Shaping an antibody against a YciI family protein

How does an antibody hold a surface that mixes oily rings with polar side chains and exposed backbone? This site, on a YciI family protein from Burkholderiaceae, poses that problem: burying hydrophobic groups pays, but any polar group stripped of water needs a new partner. All structures and binding outcomes here are computed estimates, and none has been measured.

Target sequence: MEKKYFIFRGIDYAGSKWMREQLLPEHRIYVRKSGAVKMVHGGPLYDEAEEAIGSCLILEADSSADVGKWLSAEPFFHAGLFAITSVDCWGWTYGR

Starting antibody Fv: VH: EVKLEESGGGLVQPGGSMKLSCAASGFDINNIIMDWVRQSPEKGLEWVAEISFELLNYAIHYAESVKGRFTVSRDDSKSSVYLQMNSLRAEDTGIYYCSGLLGAYWGQGTLVTVSA VL: QVVLTQSPGIMSASPGEKVTITCSASSSLSYVYWFQQKPGTSPKLWIYSSSKLMSGVPARFRGSGSGTSYSLTISRMEAEDAATYYCQQNKNYPVTFGGGTKLEIK

Folding the sequences together gives this model.
């Protein structure tokens, strides 16, 4: 069983808080679905003023290709909320 | 400051061609779905075309009235979106806007007049 | 294609009057957007998710509705509210707008 983990990080476009608020209910439904990609941890990123400025997700999947497909349908990502995105393959060695 | 600026409009004869440009400044458009919307007194606001971004395989949609005649494209390295308009008709006359971030950003518009 | 029908096409209101503009959809929608446009300027996103105000929009504006029936209400008309208002649906292709409501101050 070769489960892999990936870190997704997305930083919102400036002035897009309204867009995050609109999409949040659909996002919550989407990230709770079971499938080829499973979100094992997730939540917003905050600035010093405690305003949401992005998202960070820890994803379990077989490959980065599966993560890419999953992201392409994810409501925040699909709508173009994020100005900066990254996906890194991650080794989960502590806190399992 | 976030800004979209359209250019390339003008007077053209029926059957002619014209290419519009939309340049973004103050942000990059790499992950923004971009739209063209036109406006005329007769029809008001009319959506024309949409182009998505690279990570969504640049998916494109057209209004039926322009399909086959107009081509939308983008060049993210120039923060620009384009509308190639061919086989222009009188009913294509109007102000053409580019728009992004689900309608939160609009350019000032560029006038296209199709007249003999 | 979802047709949005706005009513009225043109109206006038005196300062302090309540204004209601309607947007009727040919099929059920989850929400609409509202845009405000003043002469010589581009449209501005005014109300999103049917009822939520964009930043900087005065609290006298209210959006409501569901399904096929939506409205924009101004509780007390002010001179600066004179503009054309468009509803939009952007969930289904093609994206469509209402025909607009031109609101004039008396």
């Amino acid at each position: 069983m070769e489960k892999k983990y990936f870190i997704f990080r997305g930083i919102d476009y400036a002035g897009s808080k309204w867009m995050r608020e609109q999409l949040l209910p659909e996002h919550r439904i989407y990230v709770r679905k079971s499938g080829a990609v499973k979100m094992v941890h997730g939540g917003p990123l905050y600035d010093e003023a405690e305003e949401a400025i992005g998202s960070c997700l820890i994803l379990e999947a077989d490959s980065s290709a599966d993560v890419g497909k999953w992201l392409s349908a994810e409501p925040f990502f699909h709508a173009g909320l994020f100005a900066i995105t990254s996906v890194d393959c991650w080794g989960w060695t502590y806190g399992r | 400051e976030v800004k979209l600026e359209e250019s390339g409009g003008g007077l053209v004869q029926p059957g002619g061609s014209m290419k519009l440009s939309c340049a973004a400044s103050g942000f990059d458009i790499n992950n923004i779905i971009m739209d063209w919307v036109r406006q005329s007194p007769e029809k008001g606001l009319e959506w024309v075309a949409e182009i998505s971004f690279e990570l969504l395989n640049y998916a494109i949609h057209y209004a039926e009235s322009v399909k086959g005649r107009f081509t939308v494209s983008r060049d993210d390295s120039k923060s620009s979106v384009y509308l190639q308009m061919n086989s222009l008709r009188a009913e294509d006359t109007g102000i053409y806007y580019c728009s992004g971030l689900l309608g939160a950003y609009w350019g000032q518009g560029t006038l296209v007049t199709v007249s003999a | 294609q979802v047709v949005l029908t706005q009513s009225p096409g043109i109206m006038s209101a005196s300062p302090g009057e309540k204004v209601t503009i309607t947007c009727s959809a040919s099929s059920s929608l989850s929400y609409v957007y509202w845009f405000q446009q003043k002469p010589g300027t581009s449209p501005k996103l005014w109300i999103y998710s049917s009822s939520k105000l964009m930043s900087g929009v005065p609290a006298r504006f209210r959006g409501s509705g569901s399904g096929t029936s939506y409205s924009l209400t101004i509780s007390r008309m002010e001179a600066e509210d004179a503009a054309t208002y468009y509803c939009q649906q952007n969930k289904n292709y093609p994206v469509t707008f209402g025909g607009g409501t031109k609101l004039e101050i008396k």

Numbering is sequential along each chain. Antibody residues are marked VH or VL, and unmarked residues are the target's. Each step is compared with the baseline, the best design so far.

1. Q: VH L56 in CDR-H2 rests against S72, F77 and H78, VL S49 hydrogen-bonds to Q22, and VL M54 touches W18. With VH L56N, VL S49L and VL M54I, how would the antibody fare? A: Likely far worse than the baseline. No reliable complex emerges. Putting an amide against rings and removing a hydrogen-bonding hydroxyl could both hurt, but their effects cannot be separated.

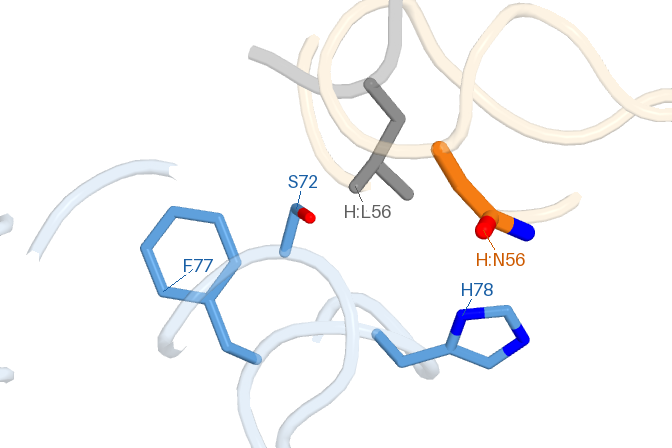
VH L56N beside target S72, F77 and H78, with the old side chain gray, the new one orange and target residues blue. These views use one predicted model apiece and draw its polar contacts as dashes; the text goes by what most predictions agree on, which may be fewer bonds.

2. Q: In CDR-H2, VH F53 lies against G80, VH L55 meets F77, and VH E54 has no lasting contact. Does a variant with VH F53S, E54K and L55G bind more tightly? A: No; predicted binding is weaker. The serine and lysine make no stable contact, the glycine only grazes S72 and F77, and VL S49 loses its bond to Q22. Less cover for F77 may contribute.

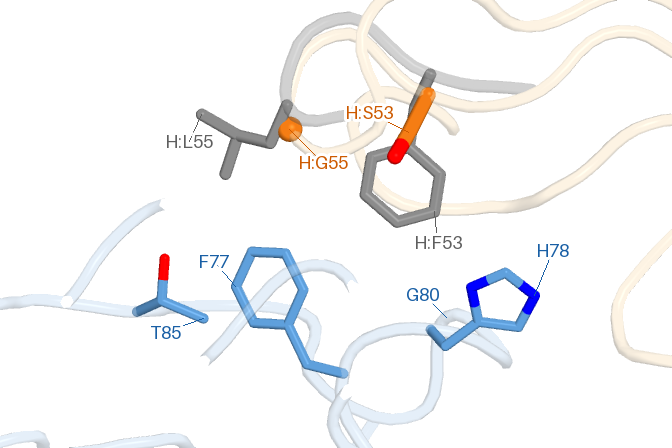
VH L55G and F53S with target F77, H78, G80 and T85.

3. Q: VH F53 touches G80, VL Y31 in CDR-L1 leans on Q22, and VL M54 meets W18. Might VH F53Q with VL Y31N and M54L bind more poorly? A: Yes, much poorer binding is expected. The antibody finds no dependable placement. Two rings give way to smaller amides, perhaps sacrificing packing, though no single substitution can be blamed.

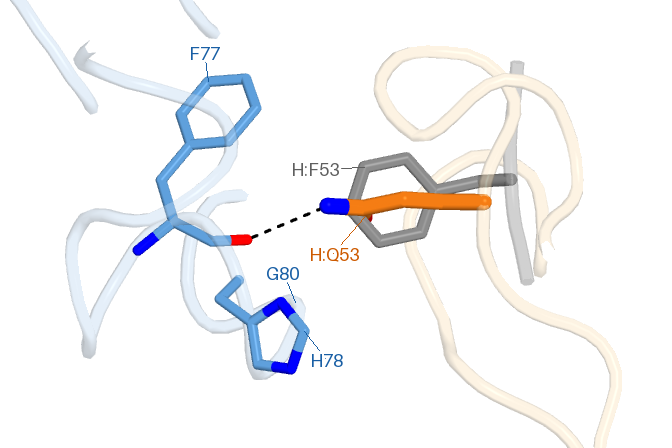
VH F53Q near target F77, H78 and G80.

4. Q: VH L56 covers S72, F77 and H78. VH A104 in CDR-H3 touches W18, while framework VL Y48 contacts W18 and Q22 and hydrogen-bonds to E21. Would VH L56T, VH A104Q and VL Y48T strengthen the grip? A: No, the predicted grip weakens sharply. The bound arrangement becomes uncertain. The threonines may fall short of their partners, and glutamine may crowd W18.

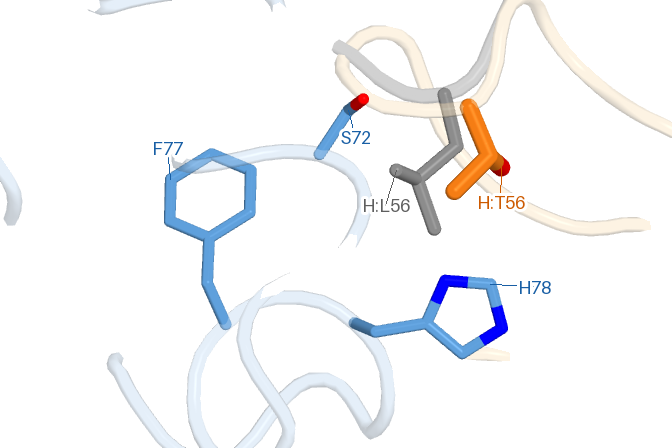
VH L56T laid onto the earlier design's pose, with target S72, F77 and H78.

5. Q: VH I33 in CDR-H1 sits against A79, and VH Y105 hydrogen-bonds to the backbone of A14. Do VH I33M and Y105D raise, lower or preserve binding? A: They lower predicted binding greatly. No trustworthy pose remains to inspect. Methionine may fit poorly against A79, or the short, charged aspartate may be a poor substitute for a ring.

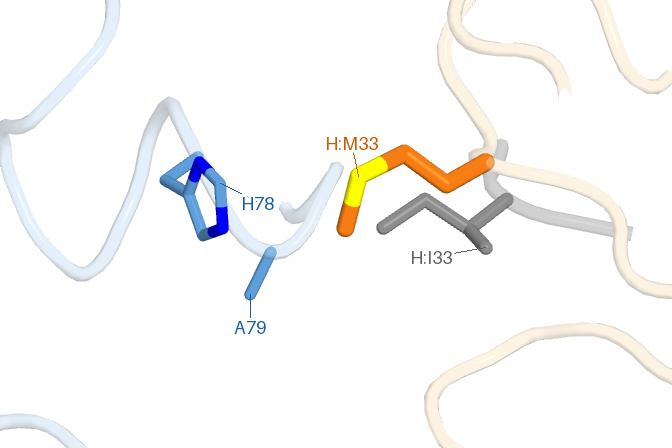
VH I33M beside target H78 and A79.

6. Q: VH I29 brushes Y13, and VH F53 touches G80. VH N31 lies against Y13 and hydrogen-bonds with both Y13 and the backbone of F82. Were the antibody to carry VH I29P, N31D and F53P, how would it fare? A: Likely far worse. The model settles on no convincing complex. Aspartate lacks asparagine's side-chain hydrogen-bond donor, and two prolines could distort the loops.

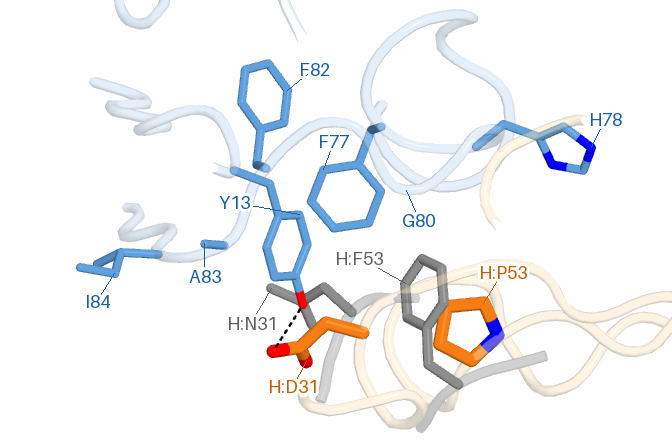
VH N31D and F53P with target Y13, F77, H78, G80 and F82 through I84.

7. Q: VH I33 contacts A79, and VH L55 contacts F77. Does the VH I33P and L55K variant bind more tightly? A: Yes, it is predicted to, and it becomes the baseline. Proline keeps the A79 contact, while lysine lies along F77 and hydrogen-bonds to T85. VH F53 now meets F77, and VH Y105 loses its bond to A14. Lysine's hydrocarbon stem and polar tip plausibly suit this mixed patch, though proline may share the credit.

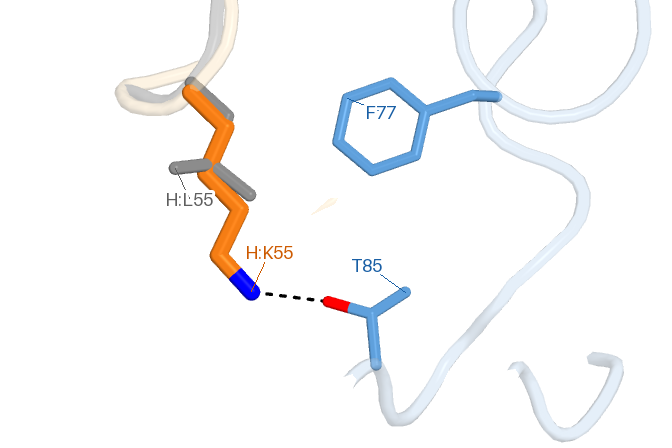
VH L55K with target F77 and T85.

8. Q: VH I32 rests on Y13, and VL Y31 on Q22. Might VH I32V with VL Y31E be expected to bind more poorly? A: Yes, far poorer binding is expected. No pose is well supported. Valine may leave a gap at Y13, while glutamate removes a ring and brings negative charge toward a helix already bearing E21 and E26.

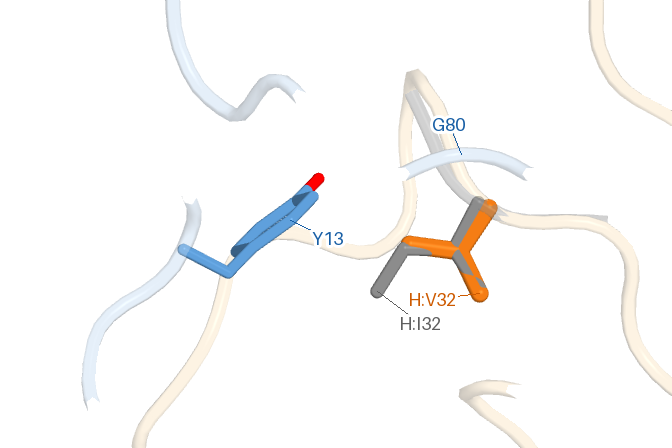
VH I32V near target Y13 and G80.

9. Q: VH I32 touches Y13, and VH F53 now touches F77. Would VH I32M and F53S strengthen the grip? A: Yes, predicted binding strengthens, and both are carried forward. Methionine keeps the Y13 contact, while serine has no lasting partner. VH L101 gains S16, and VH Y105 regains its bond to A14. Flexible methionine may settle better against the ring. VH F53S also appears in step 2, so its effect seems either context-dependent or outweighed by its companions.

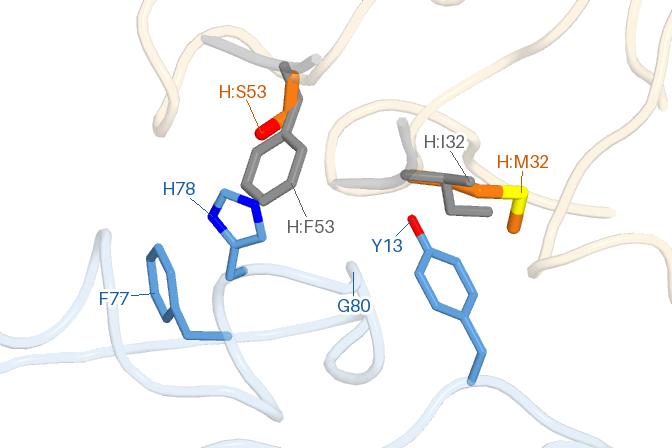
VH I32M and F53S with target Y13, F77, H78 and G80.

10. Q: VL Y31 both leans on and hydrogen-bonds to Q22, while VL Y48 contacts W18 and Q22 and bonds to E21. Do VL Y31W and Y48D raise, lower or preserve binding? A: They lower it severely in the prediction. The complex is no longer well defined. Aspartate could repel E21 and uncover W18, and tryptophan may be too bulky beside Q22.

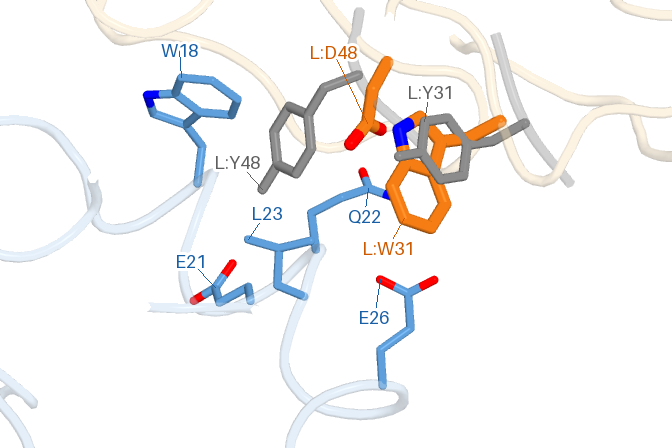
VL Y31W and Y48D with target W18, E21, Q22, L23 and E26.

11. Q: VH D28 makes a backbone hydrogen bond with Y13, VH L56 covers S72, F77 and H78, and VL Y31 engages Q22. How would VH D28E, VH L56P and VL Y31H fare? A: Likely worse than the baseline. Glutamate keeps the backbone bond, but proline loses the leucine's contacts and histidine scarcely reaches Q22. VH N31 stops packing against Y13, and VH K55 leaves F77. These losses seem to outweigh new contacts from VH F27 to Y13 and VH E54 to H78.

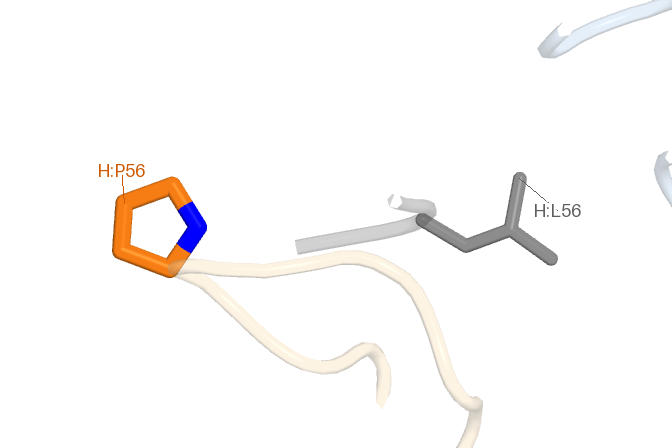
VH L56P, with the old binder laid onto the new pose and no target residue close enough to draw.

12. Q: Neither VH N57 in CDR-H2 nor VL N90 in CDR-L3 steadily touches the target. Do VH N57G and VL N90D give tighter binding? A: Yes, tighter binding is predicted, and both join the baseline. Neither new residue holds a contact, VL Y48 stops touching Q22, and VL K91 loses its salt bridge with E26. The contacts do not explain the gain; an effect on loop shape is possible.

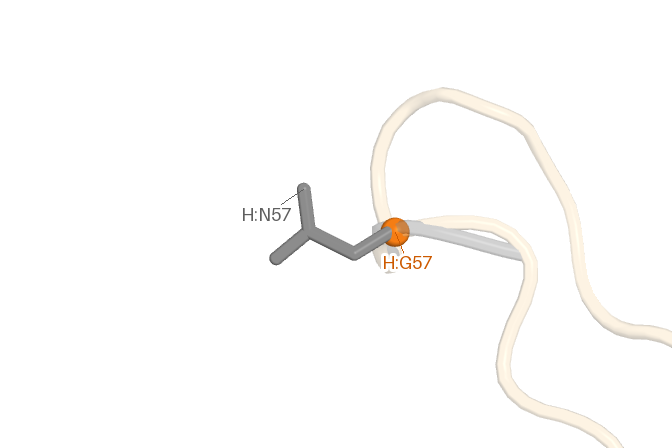
VH N57G, with no target residue close enough to draw.

13. Q: VH L56 covers S72, F77 and H78, and VH L101 in CDR-H3 nestles against Y13, S16 and M19. Might VH L56F and L101Q bind more poorly? A: Yes, poorer binding is expected. Phenylalanine keeps the same partners. Glutamine touches M19 and hydrogen-bonds to S16 but gives up Y13, and VH P33 loses A79. The new bond may not repay the lost hydrophobic packing, or the larger ring may shift the fit.

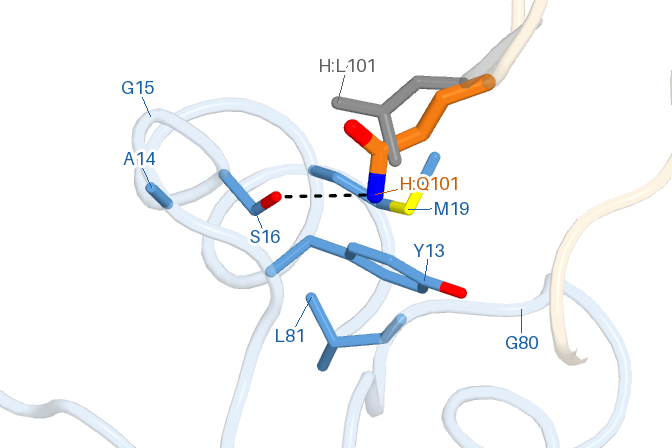
VH L101Q with target Y13 through S16, M19, G80 and L81.

14. Q: VH A104 touches W18, while VL V32 and VL K91 currently have no lasting target contact. Would VH A104G, VL V32I and VL K91R strengthen the grip? A: Yes, the modelled grip strengthens, and all three are kept. Glycine only brushes W18, isoleucine stays off the target, and arginine forms a salt bridge with E26. Its broad guanidinium group may hold that carboxylate more steadily than lysine, though this step does not isolate it.

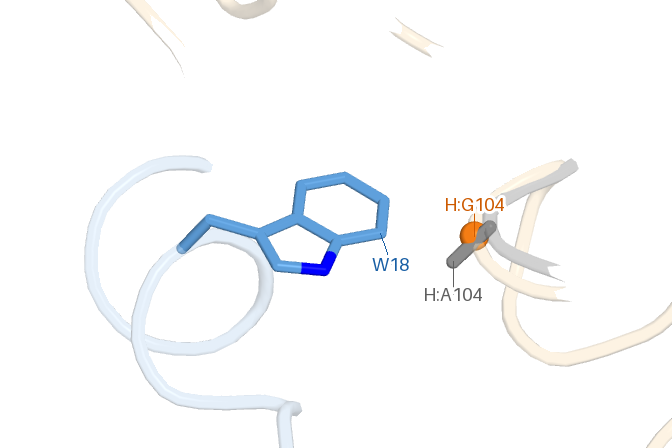
VH A104G beside target W18.

15. Q: VH Y105 hydrogen-bonds to the backbone of A14, and VL Y48 lies against W18 and E21, bonding to the latter. Do VH Y105L and VL Y48R raise, lower or preserve binding? A: They lower predicted binding greatly. Arginine touches W18, bonds to its backbone and forms a salt bridge with E21, but leucine makes no stable contact and VH L101 loses S16. A new charge pair apparently cannot make up for two missing tyrosines.

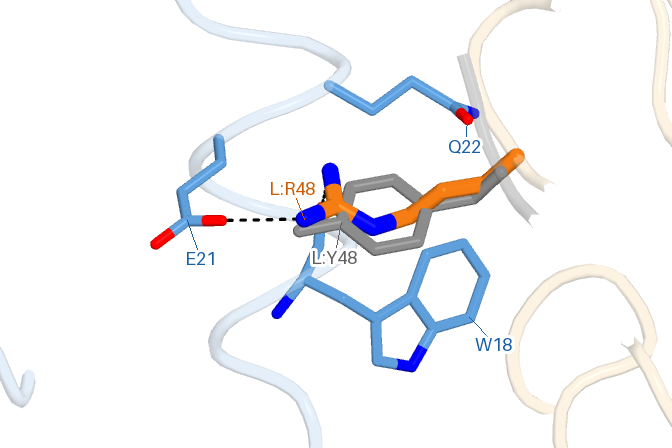
VL Y48R with target W18, E21 and Q22.

16. Q: VH K55 now only lies along F77, and VL V95 has no steady target contact. Were the antibody to carry VH K55Q and VL V95Y, how would it fare? A: Likely on par with the baseline, which stays unchanged. Glutamine touches F77 and hydrogen-bonds to T85, while tyrosine finds no partner. A long side chain with a polar tip seems sufficient here, with or without charge.

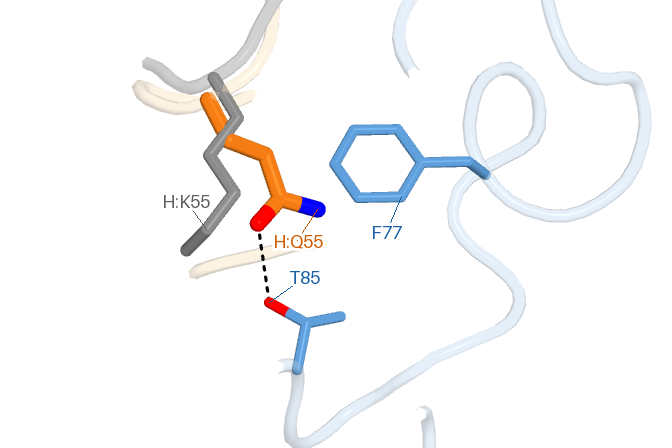
VH K55Q with target F77 and T85.

The best design comes from step 14. It carries VH I32M, I33P, F53S, L55K, N57G and A104G, with VL V32I, N90D and K91R. It has a confidently modelled interface and is predicted to bind far better than the start.

Final sequence: VH: EVKLEESGGGLVQPGGSMKLSCAASGFDINNMPMDWVRQSPEKGLEWVAEISSEKLGYAIHYAESVKGRFTVSRDDSKSSVYLQMNSLRAEDTGIYYCSGLLGGYWGQGTLVTVSA VL: QVVLTQSPGIMSASPGEKVTITCSASSSLSYIYWFQQKPGTSPKLWIYSSSKLMSGVPARFRGSGSGTSYSLTISRMEAEDAATYYCQQDRNYPVTFGGGTKLEIK

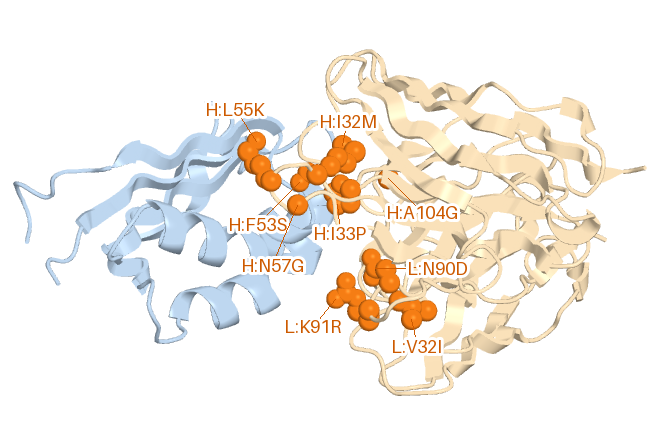
The final complex, with the target pale blue, the binder pale orange and side chains that differ from the start as orange spheres.

What does this target want? Since substitutions come in groups, preferences at single positions remain inferences. Around Y13, the predictions favor hydrophobic cover from VH M32 and L101, with VH N31 bonding to nearby backbone. Along the helix bearing F77, they favor compact VH P33 against A79, leucine at VH 56, and a long, polar-tipped residue at VH 55.

W18 and M19 are covered by VH L102, and W18 also by VL Y33, L45, Y48 and M54, with a small residue favored at VH 104. The polar rim takes hydrogen bonds from VL Y33 and S49 to Q22, and salt bridges from VL K52 to E21 and VL R91 to E26.

The predictions discourage acidic replacements facing those glutamates and trading hydrophobic packing for an extra polar bond. They also favor keeping VH L56, VH Y105, VL Y31 and VL Y48, since every variant replacing one of them is predicted to bind less well.